Scientist: The target is a dUTPase from Bacillota: MHLKPEEIYSKFNEVNIKIKIPKGLLLLLIRQINRHLEVLRYEEGVIDDFAIHENIANTEMIMTKVLILMAEPYNRKEILLELNIAEFLVLRECVHLNLQLMGMHNQKYQDFVRQIESIYSMLNKKDIKEYRDYINNYKENRATLN

The starting minibinder is: MNPRKLVRALVRLVRKFFKLVDSGKKPSISDFKDDLDDLDDDIVDDDSDDSSDDEAEQVKELLKKIVKRLIEEFR

Folding the sequences together gives this model.
């Protein structure tokens, strides 16, 4: 199946992935997302390409979603985060970068990582490859999603 | 407030929060007063009426709640 760039992007934005985030991990996750944004913005200053802009936008959206959910009323042990596939892949990257920093002693964080990997394993691998190819194939052309 | 301005405001507040934390300071709501007041300037048009003031206050209260929640989670 041959899809135009905007059709591929729309396909990946329509997938809703549900992730449970324990309340005790909220601040750590927000810190990880913020650090990832700082790295991406530094890289944008060095390499101004489509993939960096997409990663920044998706990371900012995850941050916004988490913060709004955090501000909702008390008495929830977990918040439910809903992401499309592009946002999920960025979140997974943020979590993996911090796995070594957290150490192996935080059981709640290990359980959260297992949830992320379980969801990843159930995703259509062809769809993930198509998304990554889409992002990387437009890198040299400086193409936008118009 | 358009969605892009909200996203930028939230990201800016979080960035400031962790800069304070990383510098060894204990963030308080007073550290964000100017940031919250600047949102009123960004939202309010020169030709505004009463309804734009309500929207600006609702966004300001959301951002203030988020900052208070970050401070609470940090302690």

Colleague: All structures and outcomes here are computed rather than measured, with each change's effect inferred from a model's rating of the interface.

Scientist: The first mutant changes the binder's K to R at position 65 and E to L at position 73. K65 rests on target A71, while E73 grazes target K23 and L27. What happens?

Colleague: It is superior by the score and becomes the reference. R65 hydrogen-bonds to the target's A71 backbone, and L73 lies against target L26 and M70. Leucine probably suits that greasy patch better than glutamate, though either change could be responsible.

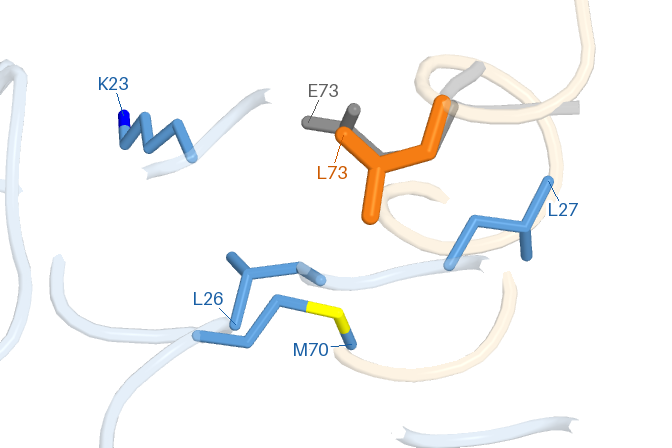
E to L at position 73 near target K23, L26, L27 and M70, with the old side chain gray, the new orange and target residues blue. Here and below, any dashes link polar atoms that lie close in one sampled model; the text goes by what most predictions agree on, which may be fewer bonds.

Scientist: What about R to A at position 15 with D to N at position 50? R15 brushes target N34 and E38, and D50, in a loop, has no stable target contact.

Colleague: The pair is predicted to be tolerated, without gain, so the reference stays. A15 still brushes target N34, and the arginine seems to contribute little.

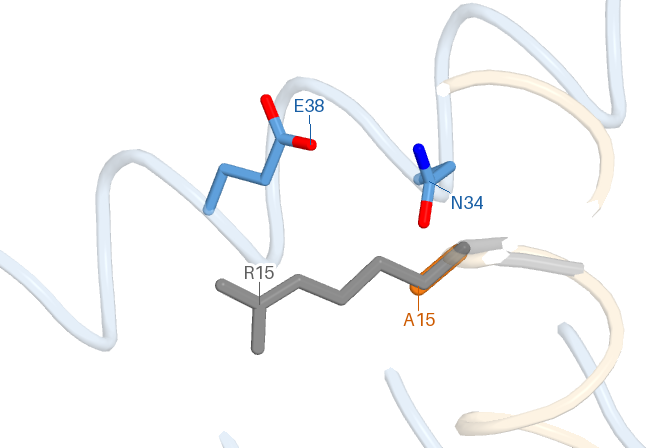
R to A at position 15, beside target N34 and E38.

Scientist: Suppose R to A at position 15 comes instead with R to D at position 12, a first-helix residue with no lasting target contact.

Colleague: That mutant is level with the reference by the score and is not kept. D12 finds no partner either, which may be why reversing the charge matters little.

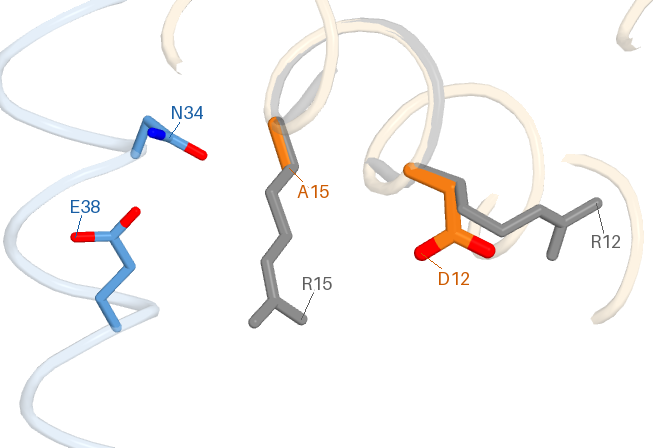
R to A at position 15 and R to D at position 12, with target N34 and E38.

Scientist: Next come L to H at position 10 and R to A at position 69. L10 sits against target T64 and L67, and R69 against target M70.

Colleague: These are predicted to diminish binding sharply and are dropped. Both new residues keep the same partners, so the contacts don't explain it. Burying a polar histidine may be costly, as may shortening residue 69.

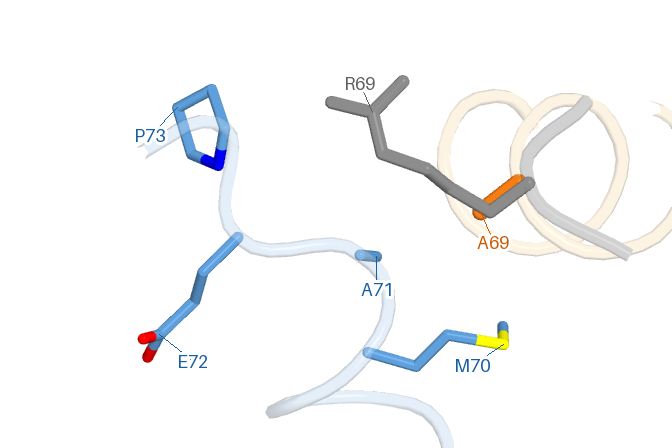
R to A at position 69, near target M70, A71, E72 and P73.

Scientist: And L to H at position 10 with L to E at position 73, where leucine touches target L26 and M70?

Colleague: It is far inferior by the score. H10 keeps its neighbours, but E73 only skims target L27, and a new salt bridge from binder R4 to target E60 doesn't compensate. Both changes put polar groups against hydrophobic surface, a plausible cause.

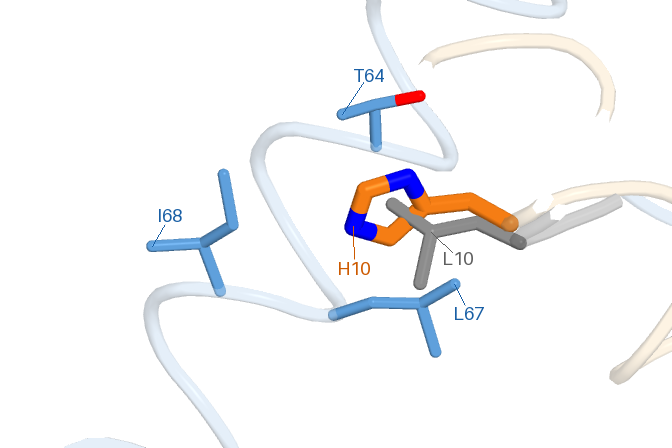
L to H at position 10, beside target T64, L67 and I68.

Scientist: Take V to M at position 14 and L to R at position 73. V14 nestles among target I30, N34, M63 and L67, while L73 covers target L26 and M70.

Colleague: Together they are predicted to be very damaging. M14 loses target N34, and binder F18 loses target L27. R73 keeps target M70 but approaches the target's positive K23. Charge repulsion and crowding by methionine are both possible reasons.

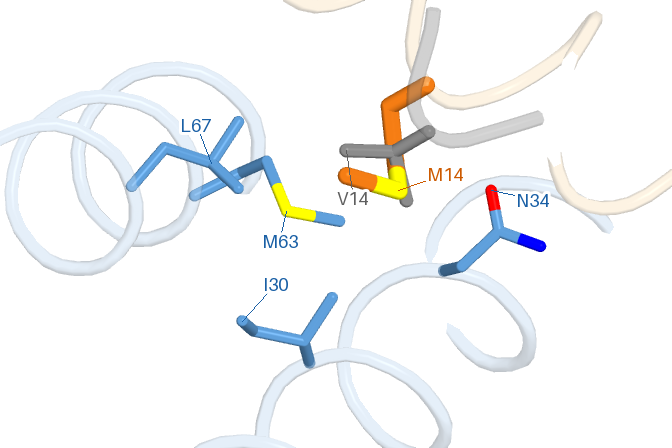
V to M at position 14, among target I30, N34, M63 and L67.

Scientist: How about R to M at position 69 and F to L at position 74? The old residues lean on target M70 and L27, respectively.

Colleague: The score is essentially unchanged, and the reference stands. M69 still meets target M70, while L74 only grazes target L27. Apparently neither the charge nor the ring is essential.

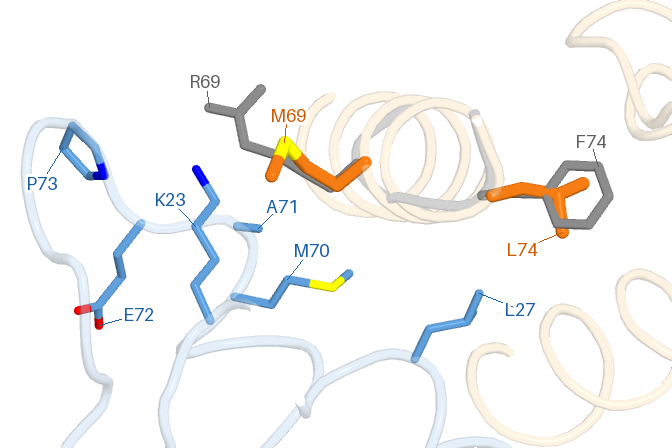
R to M at position 69 and F to L at position 74, with target residues including L27 and M70.

Scientist: Now V to A at position 14, amid target I30, N34, M63 and L67, plus D to N at position 50 in the loop.

Colleague: This is predicted to be tolerated, though it isn't carried forward. A14 retains only target M63. Binder L10 trades target L67 for I68, and binder V11 gains target M63, so repacking may offset the smaller side chain.

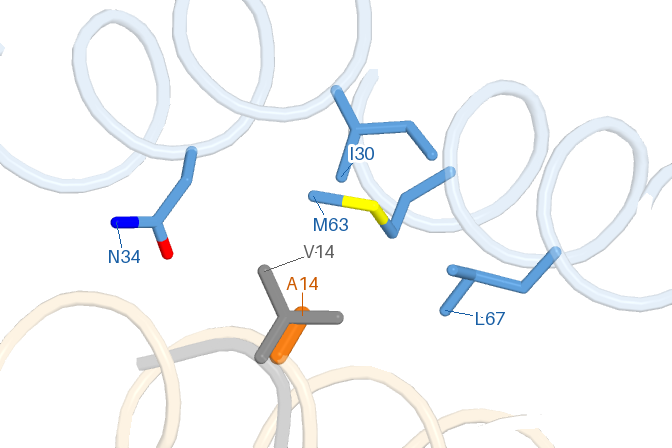
V to A at position 14, among target I30, N34, M63 and L67.

Scientist: What of V to A at position 7 and F to E at position 17? V7 contacts target E60 and T64, and F17 lightly touches target L27.

Colleague: They are predicted to diminish binding. A7 keeps only target E60, and E17 has no stable partner. Binder V11 gains target M63, but binder F18, D22 and L70 lose target L27, R31 and I30, respectively. Either change might shift how the helices sit.

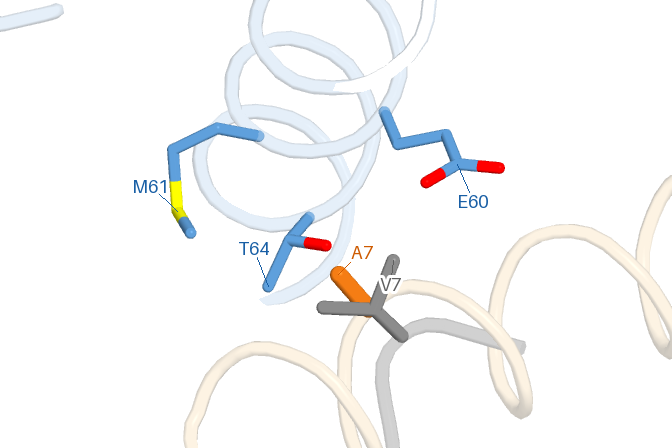
V to A at position 7, near target E60, M61 and T64.

Scientist: Another mutant has F to L at position 17 and I to K at position 66. F17 skims target L27, and I66 presses on target L67 and A71.

Colleague: By the score it is far inferior. The binder can't be placed reliably, so its new contacts are unknown. A lysine facing hydrophobic surface is a likely problem, although losing the phenylalanine may also matter.

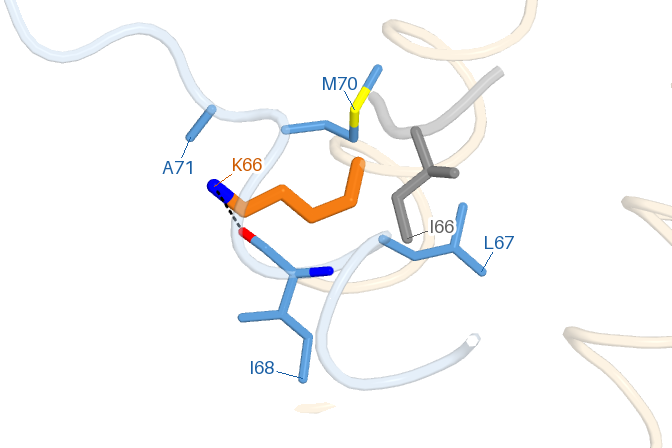
I to K at position 66, with target L67, I68, M70 and A71.

Scientist: What if that site gets I to T at position 66, alongside V to I at position 11? V11 touches target L37 and E60.

Colleague: The mutant is comparable by the score, leaving the reference in place. I11 adds target M63, while T66 keeps target L67 and loses A71. A small, uncharged residue seems acceptable there, unless the two effects cancel.

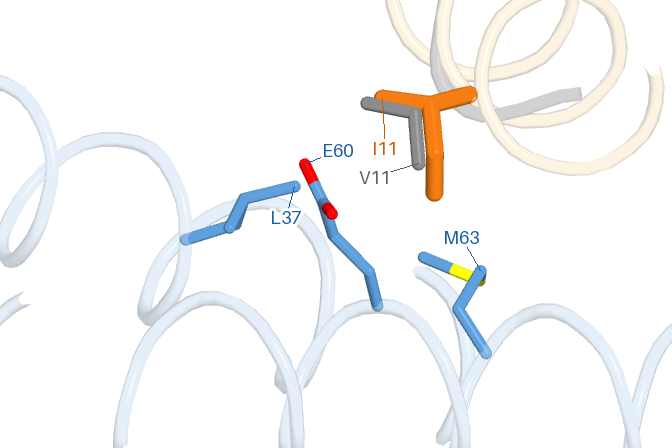
V to I at position 11, beside target L37, E60 and M63.

Scientist: Consider D to V at position 40, in the second helix, and E to S at position 61, in the third. Neither old residue has a steady hold on the target.

Colleague: The pair is predicted to boost binding, and this mutant becomes the reference. V40 and S61 don't engage the target either, so contacts offer no explanation. Removing negative charges from an acidic stretch of the binder might help indirectly.

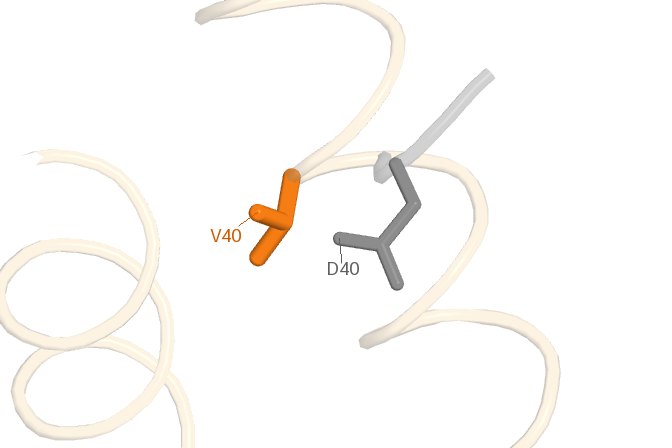
D to V at position 40, with no target residue near enough to draw.

Scientist: From there, take F to D at position 18 and L to I at position 73. F18 spans target L27, I30, R31 and N34, and L73 now touches target L26, L27 and M70.

Colleague: That combination is predicted to be damaging. D18 forms salt bridges with target R31 and R35 and a hydrogen bond to N34, and binder D22 also pairs with target R35. However, D18 nears the target's negative E38, and I73 loses target M70. Lost hydrophobic packing may outweigh the polar gains.

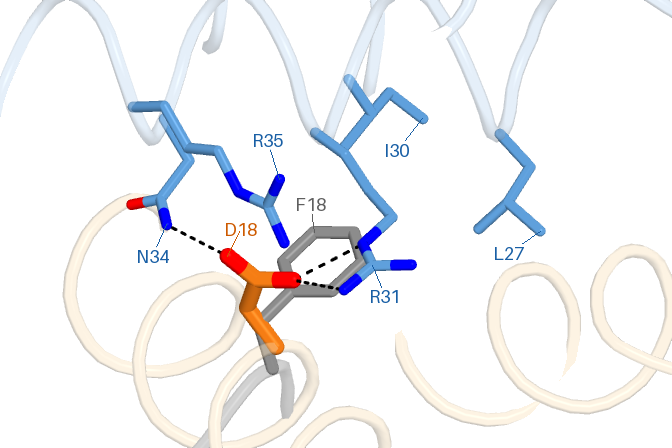
F to D at position 18, near target L27, I30, R31, N34 and R35.

Scientist: And R to Q at position 8 with D to M at position 22? R8 forms a salt bridge with target E60 while sitting near the target's positive R41, and D22 pairs with target R31.

Colleague: They are predicted to be tolerated, and the reference holds. Both salt bridges vanish, as does binder L73's contact with target L27. These bridges seem dispensable, perhaps because water competes for the charges or because a repulsion disappears too.

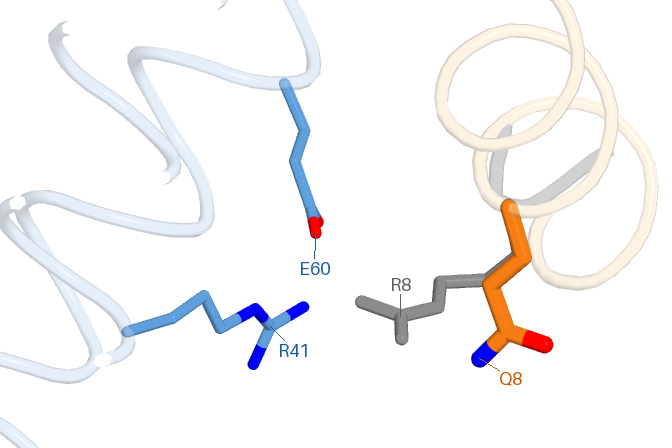
R to Q at position 8, beside target R41 and E60.

Scientist: Next is V to A at position 14 with F to L at position 18. Both old residues touch target I30 and N34; V14 also reaches target M63 and L67, and F18 target L27 and R31.

Colleague: It roughly ties by the score and isn't adopted. A14 keeps only target M63, while L18 keeps all but target L27. Binder L10 and V11 gain contacts as binder L70 and L73 lose some. Leucine appears to cover much of what the ring does.

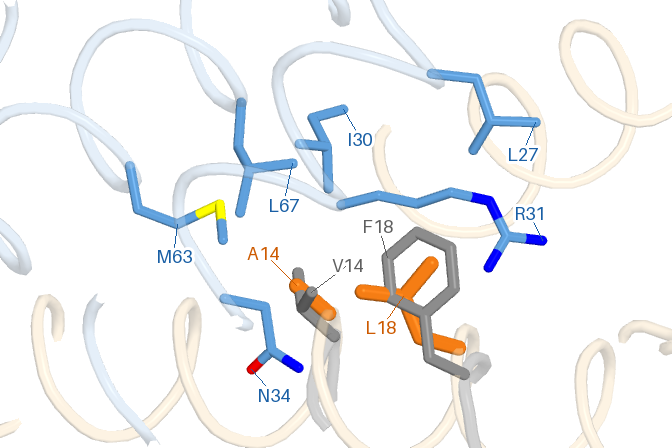
F to L at position 18 and V to A at position 14, with target L27, I30, R31, N34, M63 and L67.

Scientist: How do L to V at position 10 and L to F at position 73 fare? L10 lies on target T64 and L67, and L73 on target L26, L27 and M70.

Colleague: The mutant is inferior by the score. V10 keeps its partners, but F73 loses target L27 and binder V14 loses target I30, despite new packing elsewhere. Both replacements are hydrophobic, so shape probably matters at one or both sites.

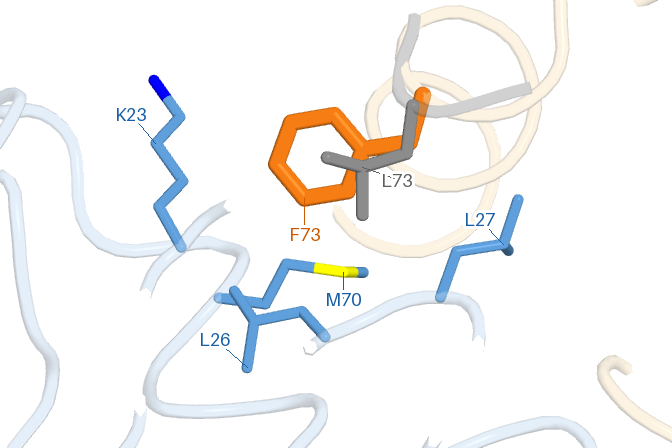
L to F at position 73, near target K23, L26, L27 and M70.

Scientist: What about L to I at position 73, on that same patch, with V to W at position 21? V21 just reaches target R31.

Colleague: This is predicted to diminish binding. Both residues keep the same partners, leaving the cause unclear. Both mutants carrying I73 fall behind, hinting that its branching fits less well, though neither isolates it.

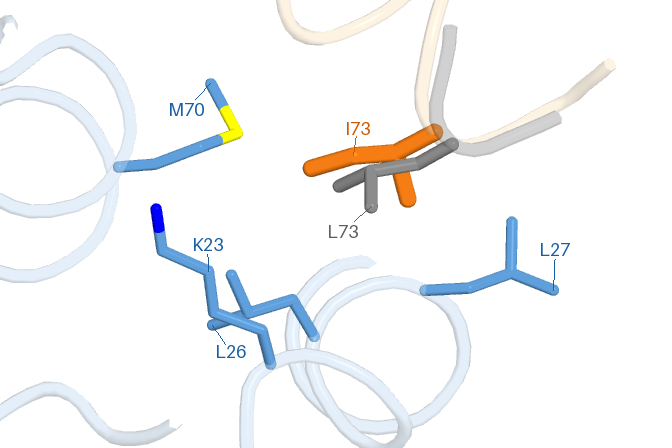
L to I at position 73, near target K23, L26, L27 and M70.

Scientist: Now L to F at position 70 and L to K at position 73. L70 meets target I30 and M70, and L73 target L26, L27 and M70.

Colleague: They are predicted to be severely damaging. F70 adds target L27 and L67, but K73 retains only target L27. The charge probably suits this patch poorly, and the larger ring may crowd it.

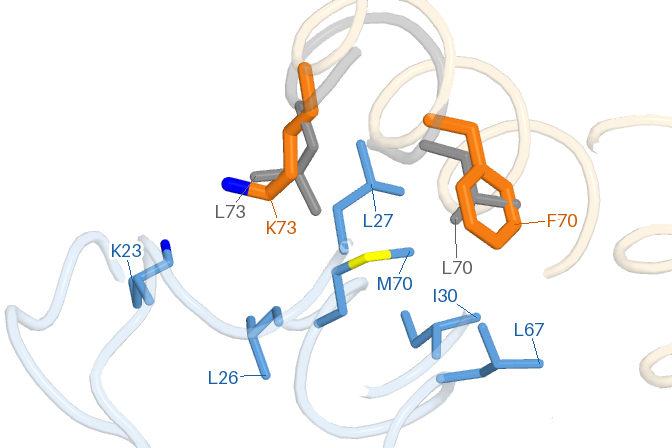
L to F at position 70 and L to K at position 73, with target K23, L26, L27, I30, L67 and M70.

Scientist: And at those same leucines, L to F at position 70 with L to R at position 73?

Colleague: It is far inferior by the score. F70 makes the same additions, while R73 gives up the hydrophobic packing and hydrogen-bonds to the backbone of target K23, close to that lysine's charge. Repulsion may contribute, but F70 can't be cleared.

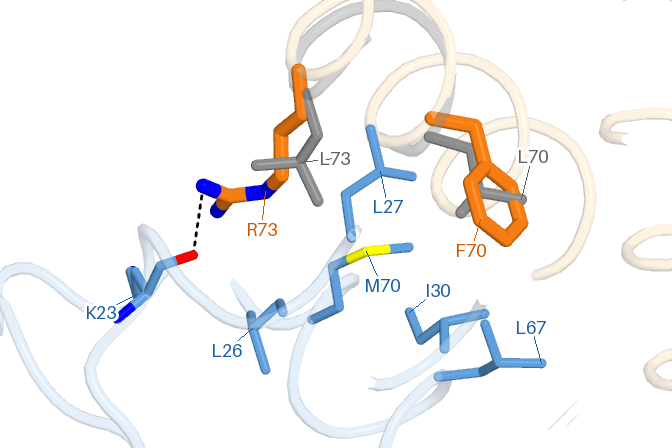
L to F at position 70 and L to R at position 73, with target K23, L26, L27, I30, L67 and M70.

Scientist: Which design is best overall?

Colleague: The one carrying K to R at position 65, E to L at position 73, D to V at position 40 and E to S at position 61. It is far superior to the start by the score, with a confidently predicted interface: MNPRKLVRALVRLVRKFFKLVDSGKKPSISDFKDDLDDLVDDIVDDDSDDSSDDEAEQVKSLLKRIVKRLIELFR

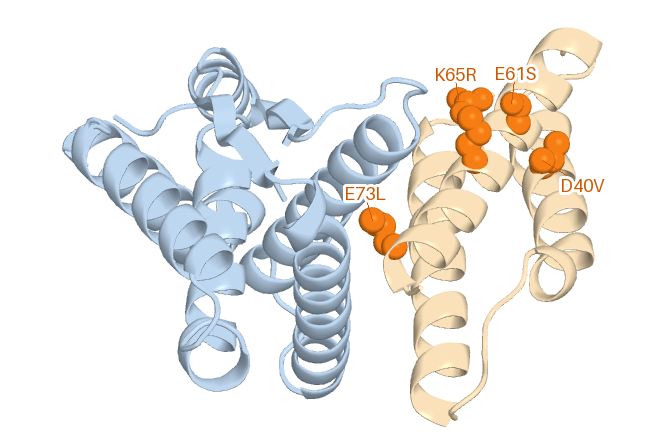
The final complex, with the target pale blue, the binder pale orange and the changed side chains as orange spheres.

Scientist: So what does this target want from a binder?

Colleague: The predictions favor a hydrophobic face built from the first and third helices. Binder V7, L10, V11 and V14 cover target L37, E60, M63, T64 and L67. Binder F18, I66, L70 and L73 cover target L26, L27, I30, L67 and M70, while binder R65 hydrogen-bonds to the target's backbone.

They favor leucine at 73 most consistently, and keeping it at 10 and 70, although changes always come in pairs. Smaller uncharged residues can serve at 14, 18, 66 and 74, and replacing the acids at 40 and 61 together appears helpful. They disfavor mutants with charge at 66 or 73 or histidine at 10, and those that trade hydrophobic packing for salt bridges.